# Side-chain swaps in a minibinder against an acyl-ACP thioesterase hotdog domain

This site posed a mixed chemical problem: a binder had to cover nonpolar side chains on a long N-terminal loop while satisfying the backbone and charged groups of a nearby strand and helix. The target was an acyl-ACP thioesterase N-terminal hotdog domain-containing protein from Bacteroidota, and the binder had 82 residues. All structures and binding effects described here were computed, and none was measured.

Target sequence: MVCWKFIPVNFALMAHQFEHTITVLPEHLDNQNHVNNVIYLQFMQDIAIEHWNSVVPAAMEAEIVWVVKRHEVDYHAPALLGDELLVKTYTGALSTVAWDRHCEIIRLRDRKKIISSKSAWVCLDRKTGRPRRIDDAIKAVFD

Starting binder: SPEAALEKLFRRKGVELSPEQIREALRLLEAREGDEAILLKTSKDRAVIYKKRNGYFLAAKAKIDKDWKVLSNDSLTSVPAQ

Computed backbone of the complex, before any changes:
């Protein structure tokens, strides 16, 4: 038996933590048949962008874009063809010009930690491409 | 299919929902206009699903009180809607 109720999305949910899954495909592999260490950067950037896009107001989305300034990545174990990976992310420390983002990648079958990372993201004005201050409205997007 | 992906997701989160219950929740969501979420209560579990305008569902395990107030939720998990 299931009961249900509708609520407005903005009543909401804590959007600070976000995740999705990825299946490792042949195109992800290096010559040693491990996921290429560079491809993990693509996974990290993809989930960061998806997270932002899942909660950002449309007007704000039109005004700003995020670019990565720095990735710090620990490679704990290789991922292999056909692995199902849980990619998890949340925001961290915030300055006037940069917002830290943490990411973990875990293989679902054995719960092995594959990747942990911290990245610094910079806010740019979409039209001019110039750095933009991270104001209170931006800071509140994941609250 | 979004039903199968949600079933796998909720199984991973320890939420007991049948494929039929998930399909009904998605049908109810698809009939709504605008950005709404569906809260679900079973005898043991509490969950939330909503449809993102850009073609995804987002889902989480939640704590929901007797008055349908969401007290907390786990990580939002995205699933393609198609």
């Amino acid at each position: 038996m299931v009961c249900w109720k509708f609520i407005p999305v903005n009543f909401a949910l804590m959007a600070h933590q976000f995740e999705h899954t990825i299946t490792v495909l042949p195109e992800h592999l290096d010559n040693q048949n491990h996921v290429n260490n560079v491809i993990y950067l693509q996974f990290m950037q993809d989930i960061a962008i998806e997270h932002w896009n899942s909660v950002v107001p449309a007007a704000m989305e039109a005004e700003i874009v995020w670019v990565v300034k720095r990735h710090e990545v620990d490679y704990h174990a290789p991922a292999l063809l056909g692995d199902e990976l849980l990619v998890k992310t949340y925001t961290g420390a915030l300055s006037t010009v940069a917002w830290d983002r943490h990411c973990e990648i875990i293989r679902l079958r054995d719960r092995k930690k594959i990747i942990s990372s911290k990245s610094a993201w910079v806010c740019l004005d979409r039209k001019t491409g110039r750095p933009r201050r991270i104001d209170d409205a931006i800071k509140a997007v994941f609250d | 299919s979004p039903e199968a992906a949600l079933e796998k997701l909720f199984r991973r989160k320890g939420v007991e929902l049948s494929p039929e219950q998930i399909r009904e929740a998605l049908r109810l969501l698809e009939a709504r206009e605008g950005d709404e979420a569906i809260l679900l209560k079973t005898s043991k579990d509490r969950a939330v699903i909503y449809k993102k305008r850009n073609g995804y569902f987002l889902a989480a395990k939640a704590k929901i009180d007797k008055d349908w107030k969401v007290l907390s939720n786990d990580s939002l998990t995205s699933v393609p809607a198609q």

In the starting model, the binder's first strand paired with the backbone of the target loop, and its fifth strand paired with target Gln17 and Glu19. Each mutant was made from, and compared with, the best design up to that point, called the parent sequence. All swaps were in the binder.

## 1. Positions 40 and 50

Leu40→Lys with Tyr50→His was predicted to bind far worse. In the parent sequence, first-strand Leu40 lay against target Val2, and second-strand Tyr50 covered target Val9 and Leu13. The mutant could not be placed reliably, but more polar side chains plausibly suited these nonpolar partners poorly.

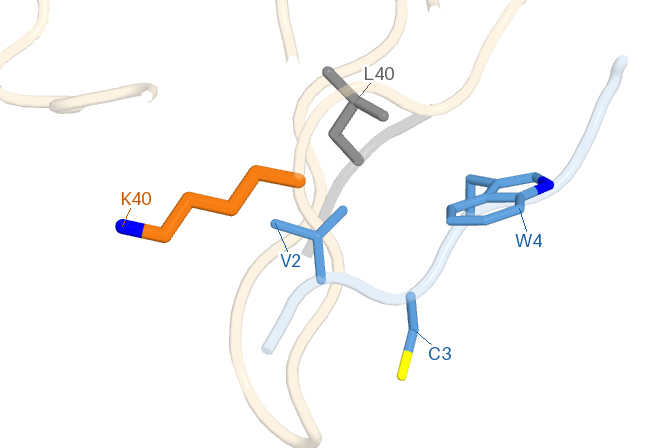
Leu40→Lys is overlaid on the parent pose near target Val2, Cys3 and Trp4, with the old side chain gray, the new one orange and target residues blue. The close-ups each come from a single predicted structure, whose polar contacts are dashed; only those that persist from model to model count as bonds in the text.

## 2. Positions 39 and 77

Predicted affinity was far lower with Leu39→Tyr and Thr77→Arg. Leu39 had paired with the backbone of target Lys5 and rested against target Ile7, while fifth-strand Thr77 hydrogen-bonded to target Glu19. No dependable complex emerged. Although arginine can complement glutamate, either larger residue may have disturbed strand pairing.

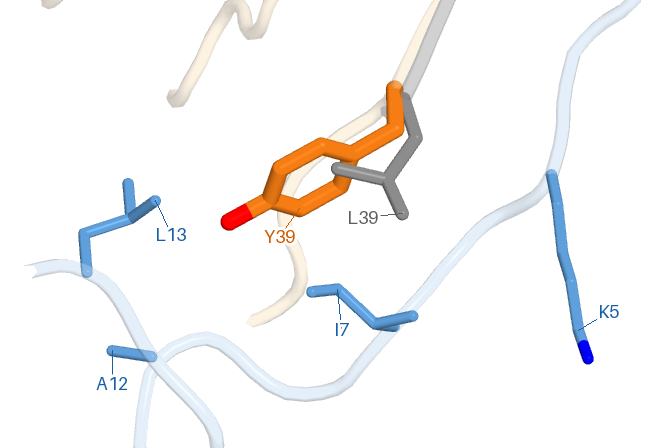
Leu39→Tyr is overlaid on the parent pose beside target Lys5, Ile7, Ala12 and Leu13.

## 3. Positions 21 and 35

Together, Gln21→Val and Asp35→Leu were predicted to impair binding severely. Gln21, in the second helix, had touched target Val2, and loop residue Asp35 had bonded to the backbone of target Val9. Adding nonpolar groups near these valines left the binding mode uncertain, perhaps because valine favors helices less or the loop relied on aspartate for its shape.

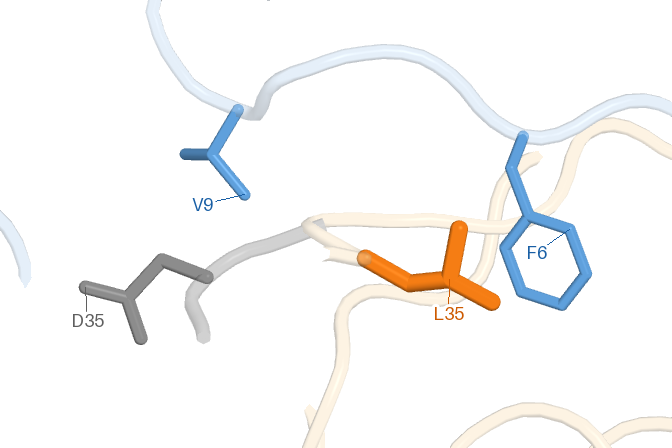
Asp35→Leu is superimposed on the parent pose near target Phe6 and Val9.

## 4. Positions 70, 73 and 76

The mutant carrying Val70→Tyr, Asn73→Val and Leu76→Asn had far lower predicted affinity. Loop residue Val70 had only grazed the target, but fourth-strand Asn73 bonded to the backbone of target Met14, and fifth-strand Leu76 sat among target Leu13, Ala15 and Phe18. The new contacts were uncertain; exchanging polar and nonpolar character probably mismatched these two sites.

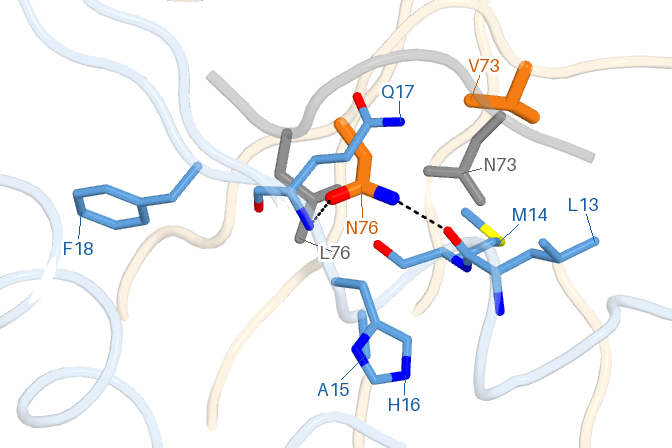
Leu76→Asn and Asn73→Val are shown with target Leu13 through Phe18.

## 5. Positions 40 and 75

Leu40→Met and Ser75→Tyr lowered predicted affinity sharply. Leu40 had contacted target Val2, while Ser75, just before the fifth strand, hydrogen-bonded to target Gln17 and lay against target Glu19. Methionine preserved nonpolar character, making tyrosine's bulk a reasonable suspect, but the swaps were not separated and no trustworthy pose was obtained.

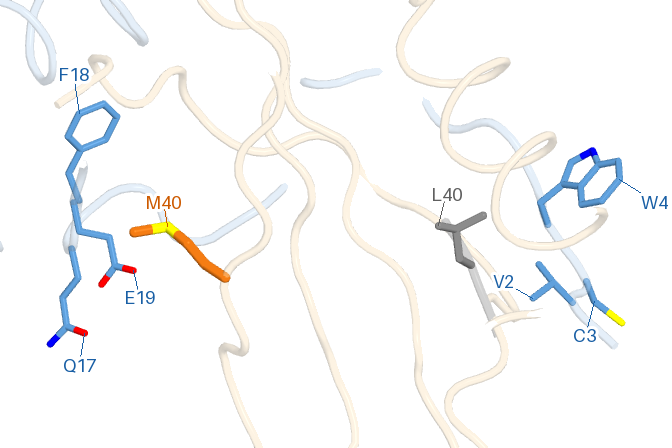
Leu40→Met is overlaid on the parent pose, with target Val2 through Trp4 and Gln17 through Glu19.

## 6. Positions 38, 50 and 75

With Ile38→Tyr, Tyr50→Trp and Ser75→Asp, the binder was predicted to bind much worse. First-strand Ile38 had nestled against target Trp4 and Phe6, Tyr50 against target Val9 and Leu13, and Ser75 beside target Glu19. The mutant's position was unresolved, so crowding by the larger rings and repulsion between Asp75 and target Glu19 remained only possibilities.

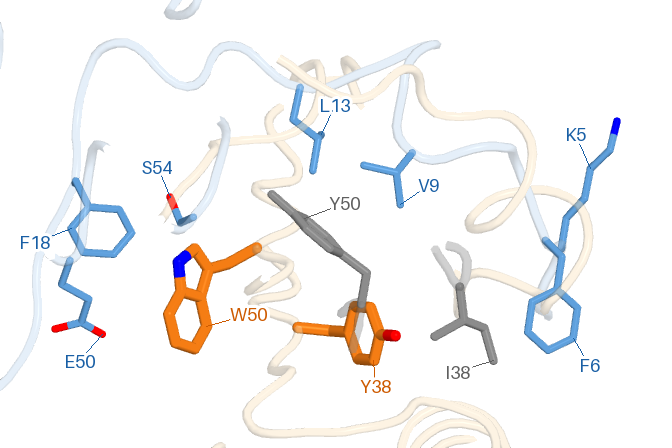
Ile38→Tyr and Tyr50→Trp are superimposed on the parent pose near target Phe6, Val9, Leu13 and Phe18.

## 7. Positions 28 and 42

A large drop in predicted affinity followed Leu28→Phe and Thr42→Arg. From the second helix, Leu28 had met target Trp4 and Phe6, whereas first-strand Thr42 only skimmed target Met1 and Val2. A rigid ring may have fitted poorly beside the target's aromatics, though no reliable complex was available to show this.

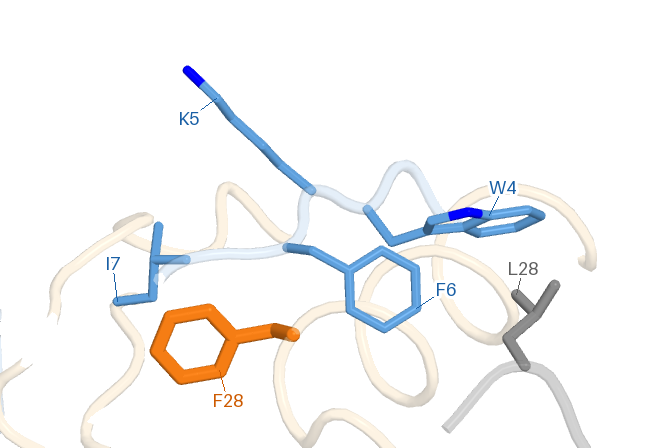
Leu28→Phe is overlaid on the parent pose beside target Trp4 through Ile7.

## 8. Positions 28 and 38

Leu28→Trp combined with Ile38→Gly was predicted to impair binding greatly. Both original residues had engaged target Trp4 and Phe6. Trp28 kept only Phe6, Gly38 scarcely reached either ring, and binder Gln21 lost target Val2. Extra bulk on the helix apparently could not replace the side chain removed from the strand.

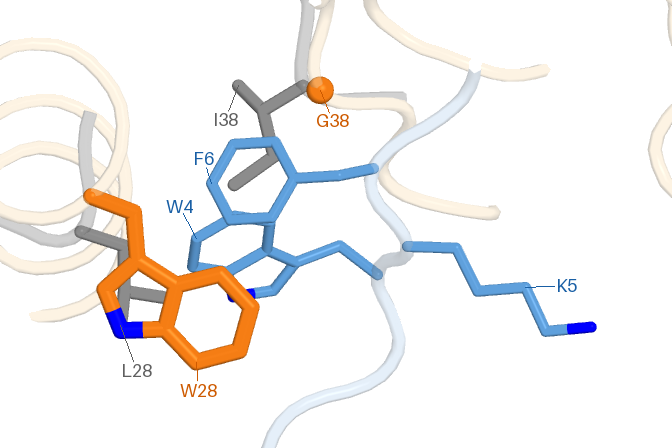
Ile38→Gly and Leu28→Trp appear with target Trp4, Lys5 and Phe6.

## 9. Positions 37 and 73

Predicted affinity was lower for Ala37→Glu with Asn73→Gln. First-strand Glu37 kept the backbone bond to target Ile7, and Gln73 kept the bond to target Met14 while also reaching target Leu13. The cost may have arisen elsewhere: despite new contacts around target Asn53, binder Leu28 left target Phe6, and binder Ser75 and Thr77 lost hydrogen bonds to target Gln17 and Glu19.

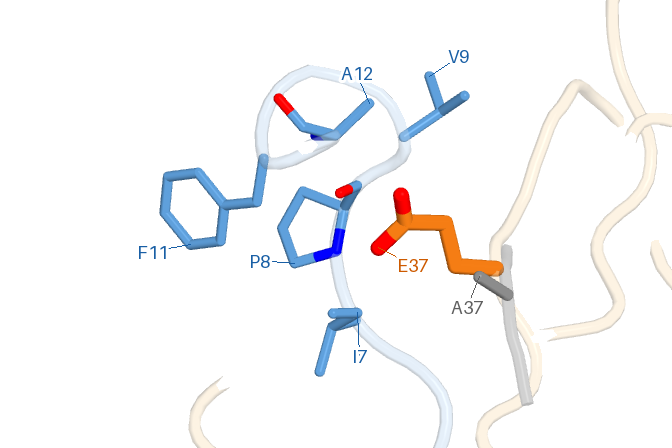
Ala37→Glu is shown near target Ile7, Pro8, Val9, Phe11 and Ala12.

## 10. Positions 32 and 76

The Arg32→Val and Leu76→Ile mutant was predicted to bind worse. Loop position 32 still touched target Phe6, but Ile76 lost target Leu13 while keeping Ala15 and Phe18. Binder Thr77 and Ser78 also lost hydrogen bonds to target Glu19. Isoleucine's branching near the backbone may have unsettled the fifth strand, outweighing contacts gained elsewhere.

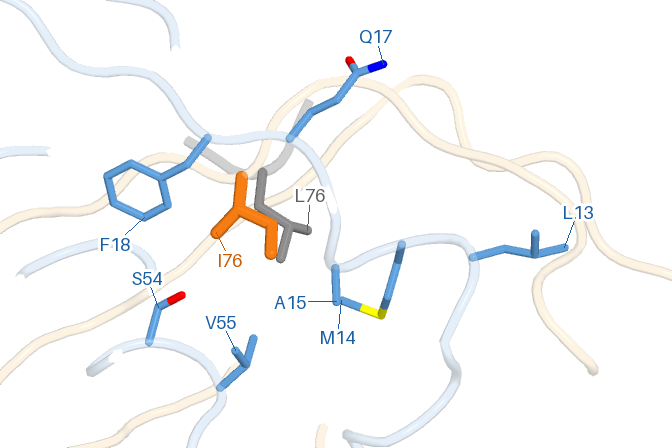
Leu76→Ile appears among target Leu13, Ala15, Gln17 and Phe18.

## 11. Positions 37 and 76

Ala37→Trp and Leu76→Phe gave far lower predicted affinity, and the starting design remained the parent sequence. Ala37 had paired with the backbone of target Ile7, and Leu76 with that of target Gln17 and Glu19. Large rings might have obstructed these close approaches, although the mutant's placement was too uncertain to tell.

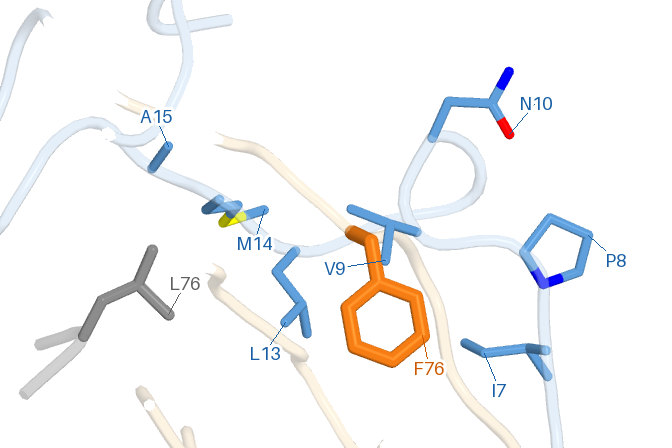
Leu76→Phe is overlaid on the parent pose, with target Ile7 through Asn10 and Leu13 through Ala15.

## 12. Positions 51 and 68

Lys51→Gln with Trp68→Phe was predicted to bind far better, and this mutant became the parent sequence. Second-strand Lys51 had lacked a stable contact, whereas Gln51 lay against target Leu13. In a loop, Trp68 had covered target Cys3, Trp4 and Lys5; the smaller Phe68 met target Ile7 instead.

The binder also shifted. Its Glu24 and Ala25 reached target Phe6 and its Arg12 reached target His20, while its Gln21, Leu28 and Arg32 left target Val2, Trp4 and Phe6, respectively. A smaller ring may have let the target loop settle differently, and a neutral amide may have suited Leu13 better than a charge, but neither swap was tested alone.

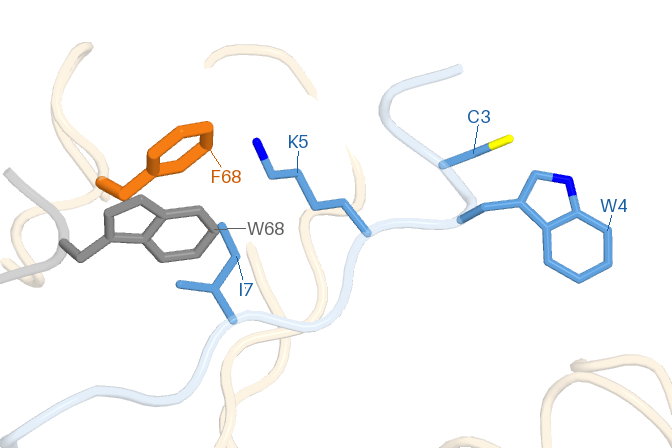
Trp68→Phe is shown with target Cys3, Trp4, Lys5 and Ile7.

## 13. Positions 73 and 76

Predicted affinity fell steeply with Asn73→Tyr and Leu76→Tyr. Tyr73 stayed against target Leu13 and Met14 but lost the hydrogen bond to the Met14 backbone. Tyr76 kept its strand pairing, yet left target Leu13 and reached target His51 and Ser54. The pose shifted, separating binder Glu24 and Ala25 from target Phe6, which suggested that the rings fitted only at the expense of other contacts.

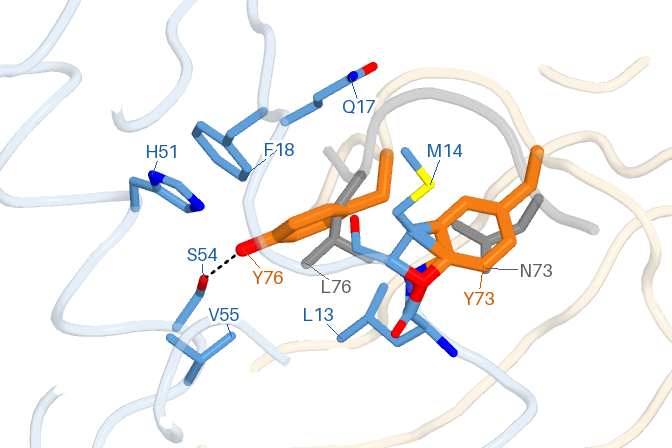
Leu76→Tyr and Asn73→Tyr appear with target Leu13, Met14, Phe18, His51 and Ser54.

## 14. Positions 53 and 68

Arg53→Ser and Phe68→Lys were predicted to impair binding substantially. Second-strand Arg53 had leaned against target Val55 and bonded to its backbone; Ser53 bonded to the backbone of target Ser54 instead. Lys68 still touched target Ile7. Lost coverage of Val55 and a charge beside nonpolar Ile7 were both plausible costs.

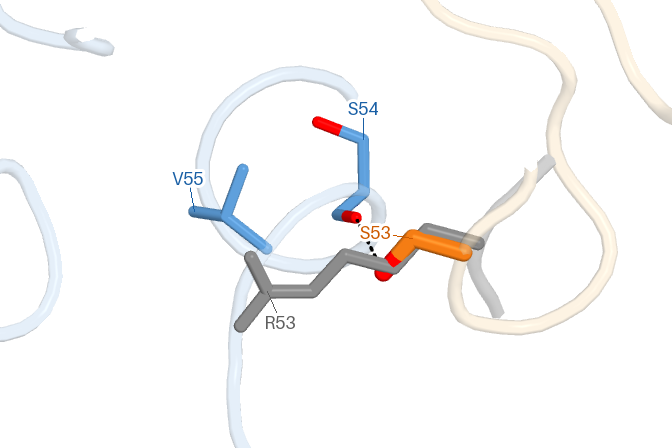
Arg53→Ser is shown beside target Ser54 and Val55.

## 15. Positions 36, 46 and 67

Predicted affinity was higher with Glu36→Ala, Arg46→Gln and Asp67→Asn, and all three entered the parent sequence. First-strand Glu36 had brushed target Val9, and Ala36 lightly touched both Val9 and Phe6. Positions 46, in the second strand, and 67, in a loop, had no persistent contact before or after.

The pose moved, bringing binder Leu17 and Gln21 to target Trp4 and taking binder Glu24 off target Phe6. Binder Arg12 left target His20 and replaced binder Lys13 in a salt bridge with target Glu19. Removing peripheral charges may therefore have acted indirectly.

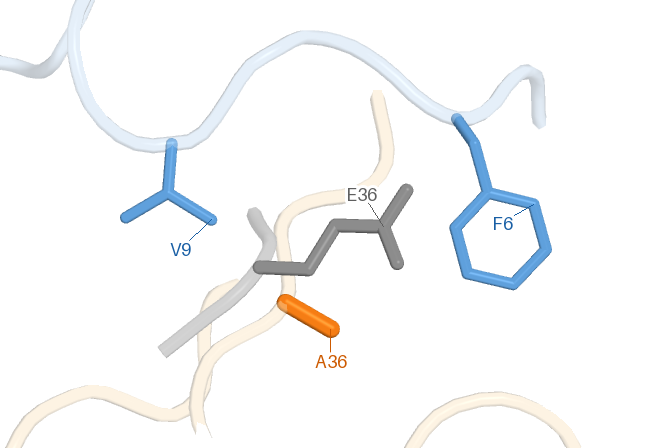
Glu36→Ala is shown near target Phe6 and Val9, with the old binder laid onto the new pose.

## 16. Positions 9 and 24

Leu9→Ala and Glu24→Asp were predicted to improve binding, and both were carried forward. Position 9, in the first helix, had no lasting target contact in either form. In the second helix, Glu24 had rested against target Trp4, which the shorter Asp24 hardly reached. Binder Phe10 now met that ring, so the smaller side chains may have made room for an aromatic partner.

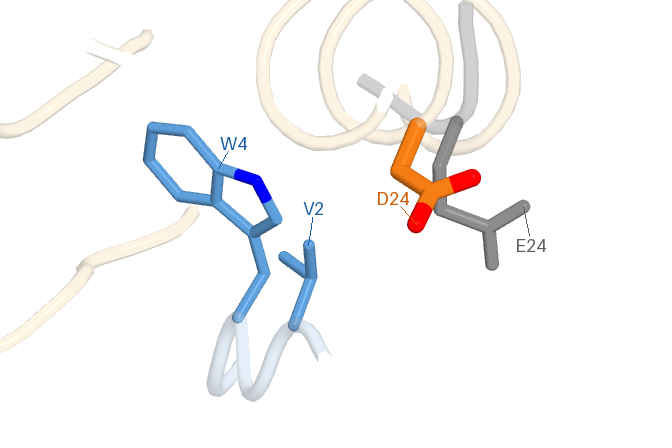
Glu24→Asp appears beside target Val2 and Trp4.

## 17. Positions 20 and 49

Glu20→Leu with Ile49→Val left predicted affinity essentially unchanged, so the parent sequence was kept. Position 20, in the second helix, formed no stable contact either way, and second-strand Val49 preserved isoleucine's contact with target Leu13. Binder Val70 gained packing and a backbone hydrogen bond with target Phe11, without evident benefit.

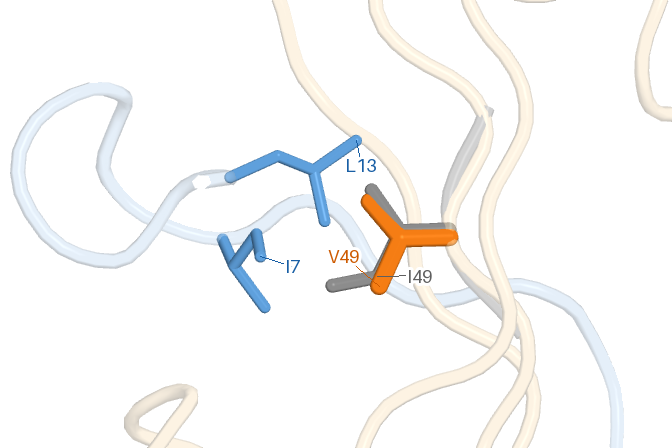
Ile49→Val is shown with target Ile7 and Leu13.

## The resulting design

The best design was mutant 16, which was predicted to bind far better than the start. It carried Leu9→Ala, Glu24→Asp, Glu36→Ala, Arg46→Gln, Lys51→Gln, Asp67→Asn and Trp68→Phe.

Final binder: SPEAALEKAFRRKGVELSPEQIRDALRLLEAREGDAAILLKTSKDQAVIYQKRNGYFLAAKAKIDKNFKVLSNDSLTSVPAQ

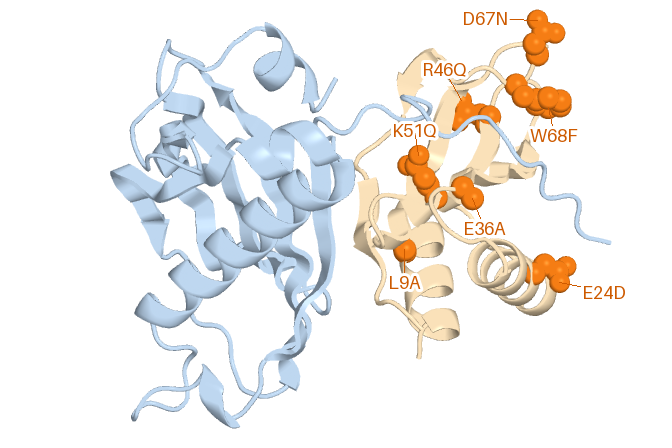
The final complex is shown with the target pale blue, the binder pale orange and side chains that differ from the start as orange spheres.

## What the predictions favored at this site

The predictions favored two stretches of backbone pairing lined with aliphatic side chains. Binder Ala37 through Leu40 ran along the target's N-terminal loop, while binder Leu76 and Ser78 paired with the target strand. Leu76 also covered target Leu13, Ala15 and Phe18, and every mutant replacing it, whether with asparagine, isoleucine, phenylalanine or tyrosine, was predicted to bind worse.

Target Trp4 ended in a largely nonpolar enclosure that included binder Phe10, Leu17, Leu28, Ile38, Leu40 and Tyr50. Small polar residues suited the hydrogen-bonding positions: binder Asn73 at target Met14, Ser75 and Thr77 at target Glu19, and Ser78 at target Glu50. The favored design also had neutral Gln51 against target Leu13, long Arg53 against target Val55, and phenylalanine at position 68, which finally lay against target Lys5.

Because swaps always came in groups, these preferences were inferences. The predictions generally disfavored larger rings in the paired strands or at position 28, and polar or charged replacements for nonpolar contacts. They favored keeping that core intact while shortening side chains or removing charges around it.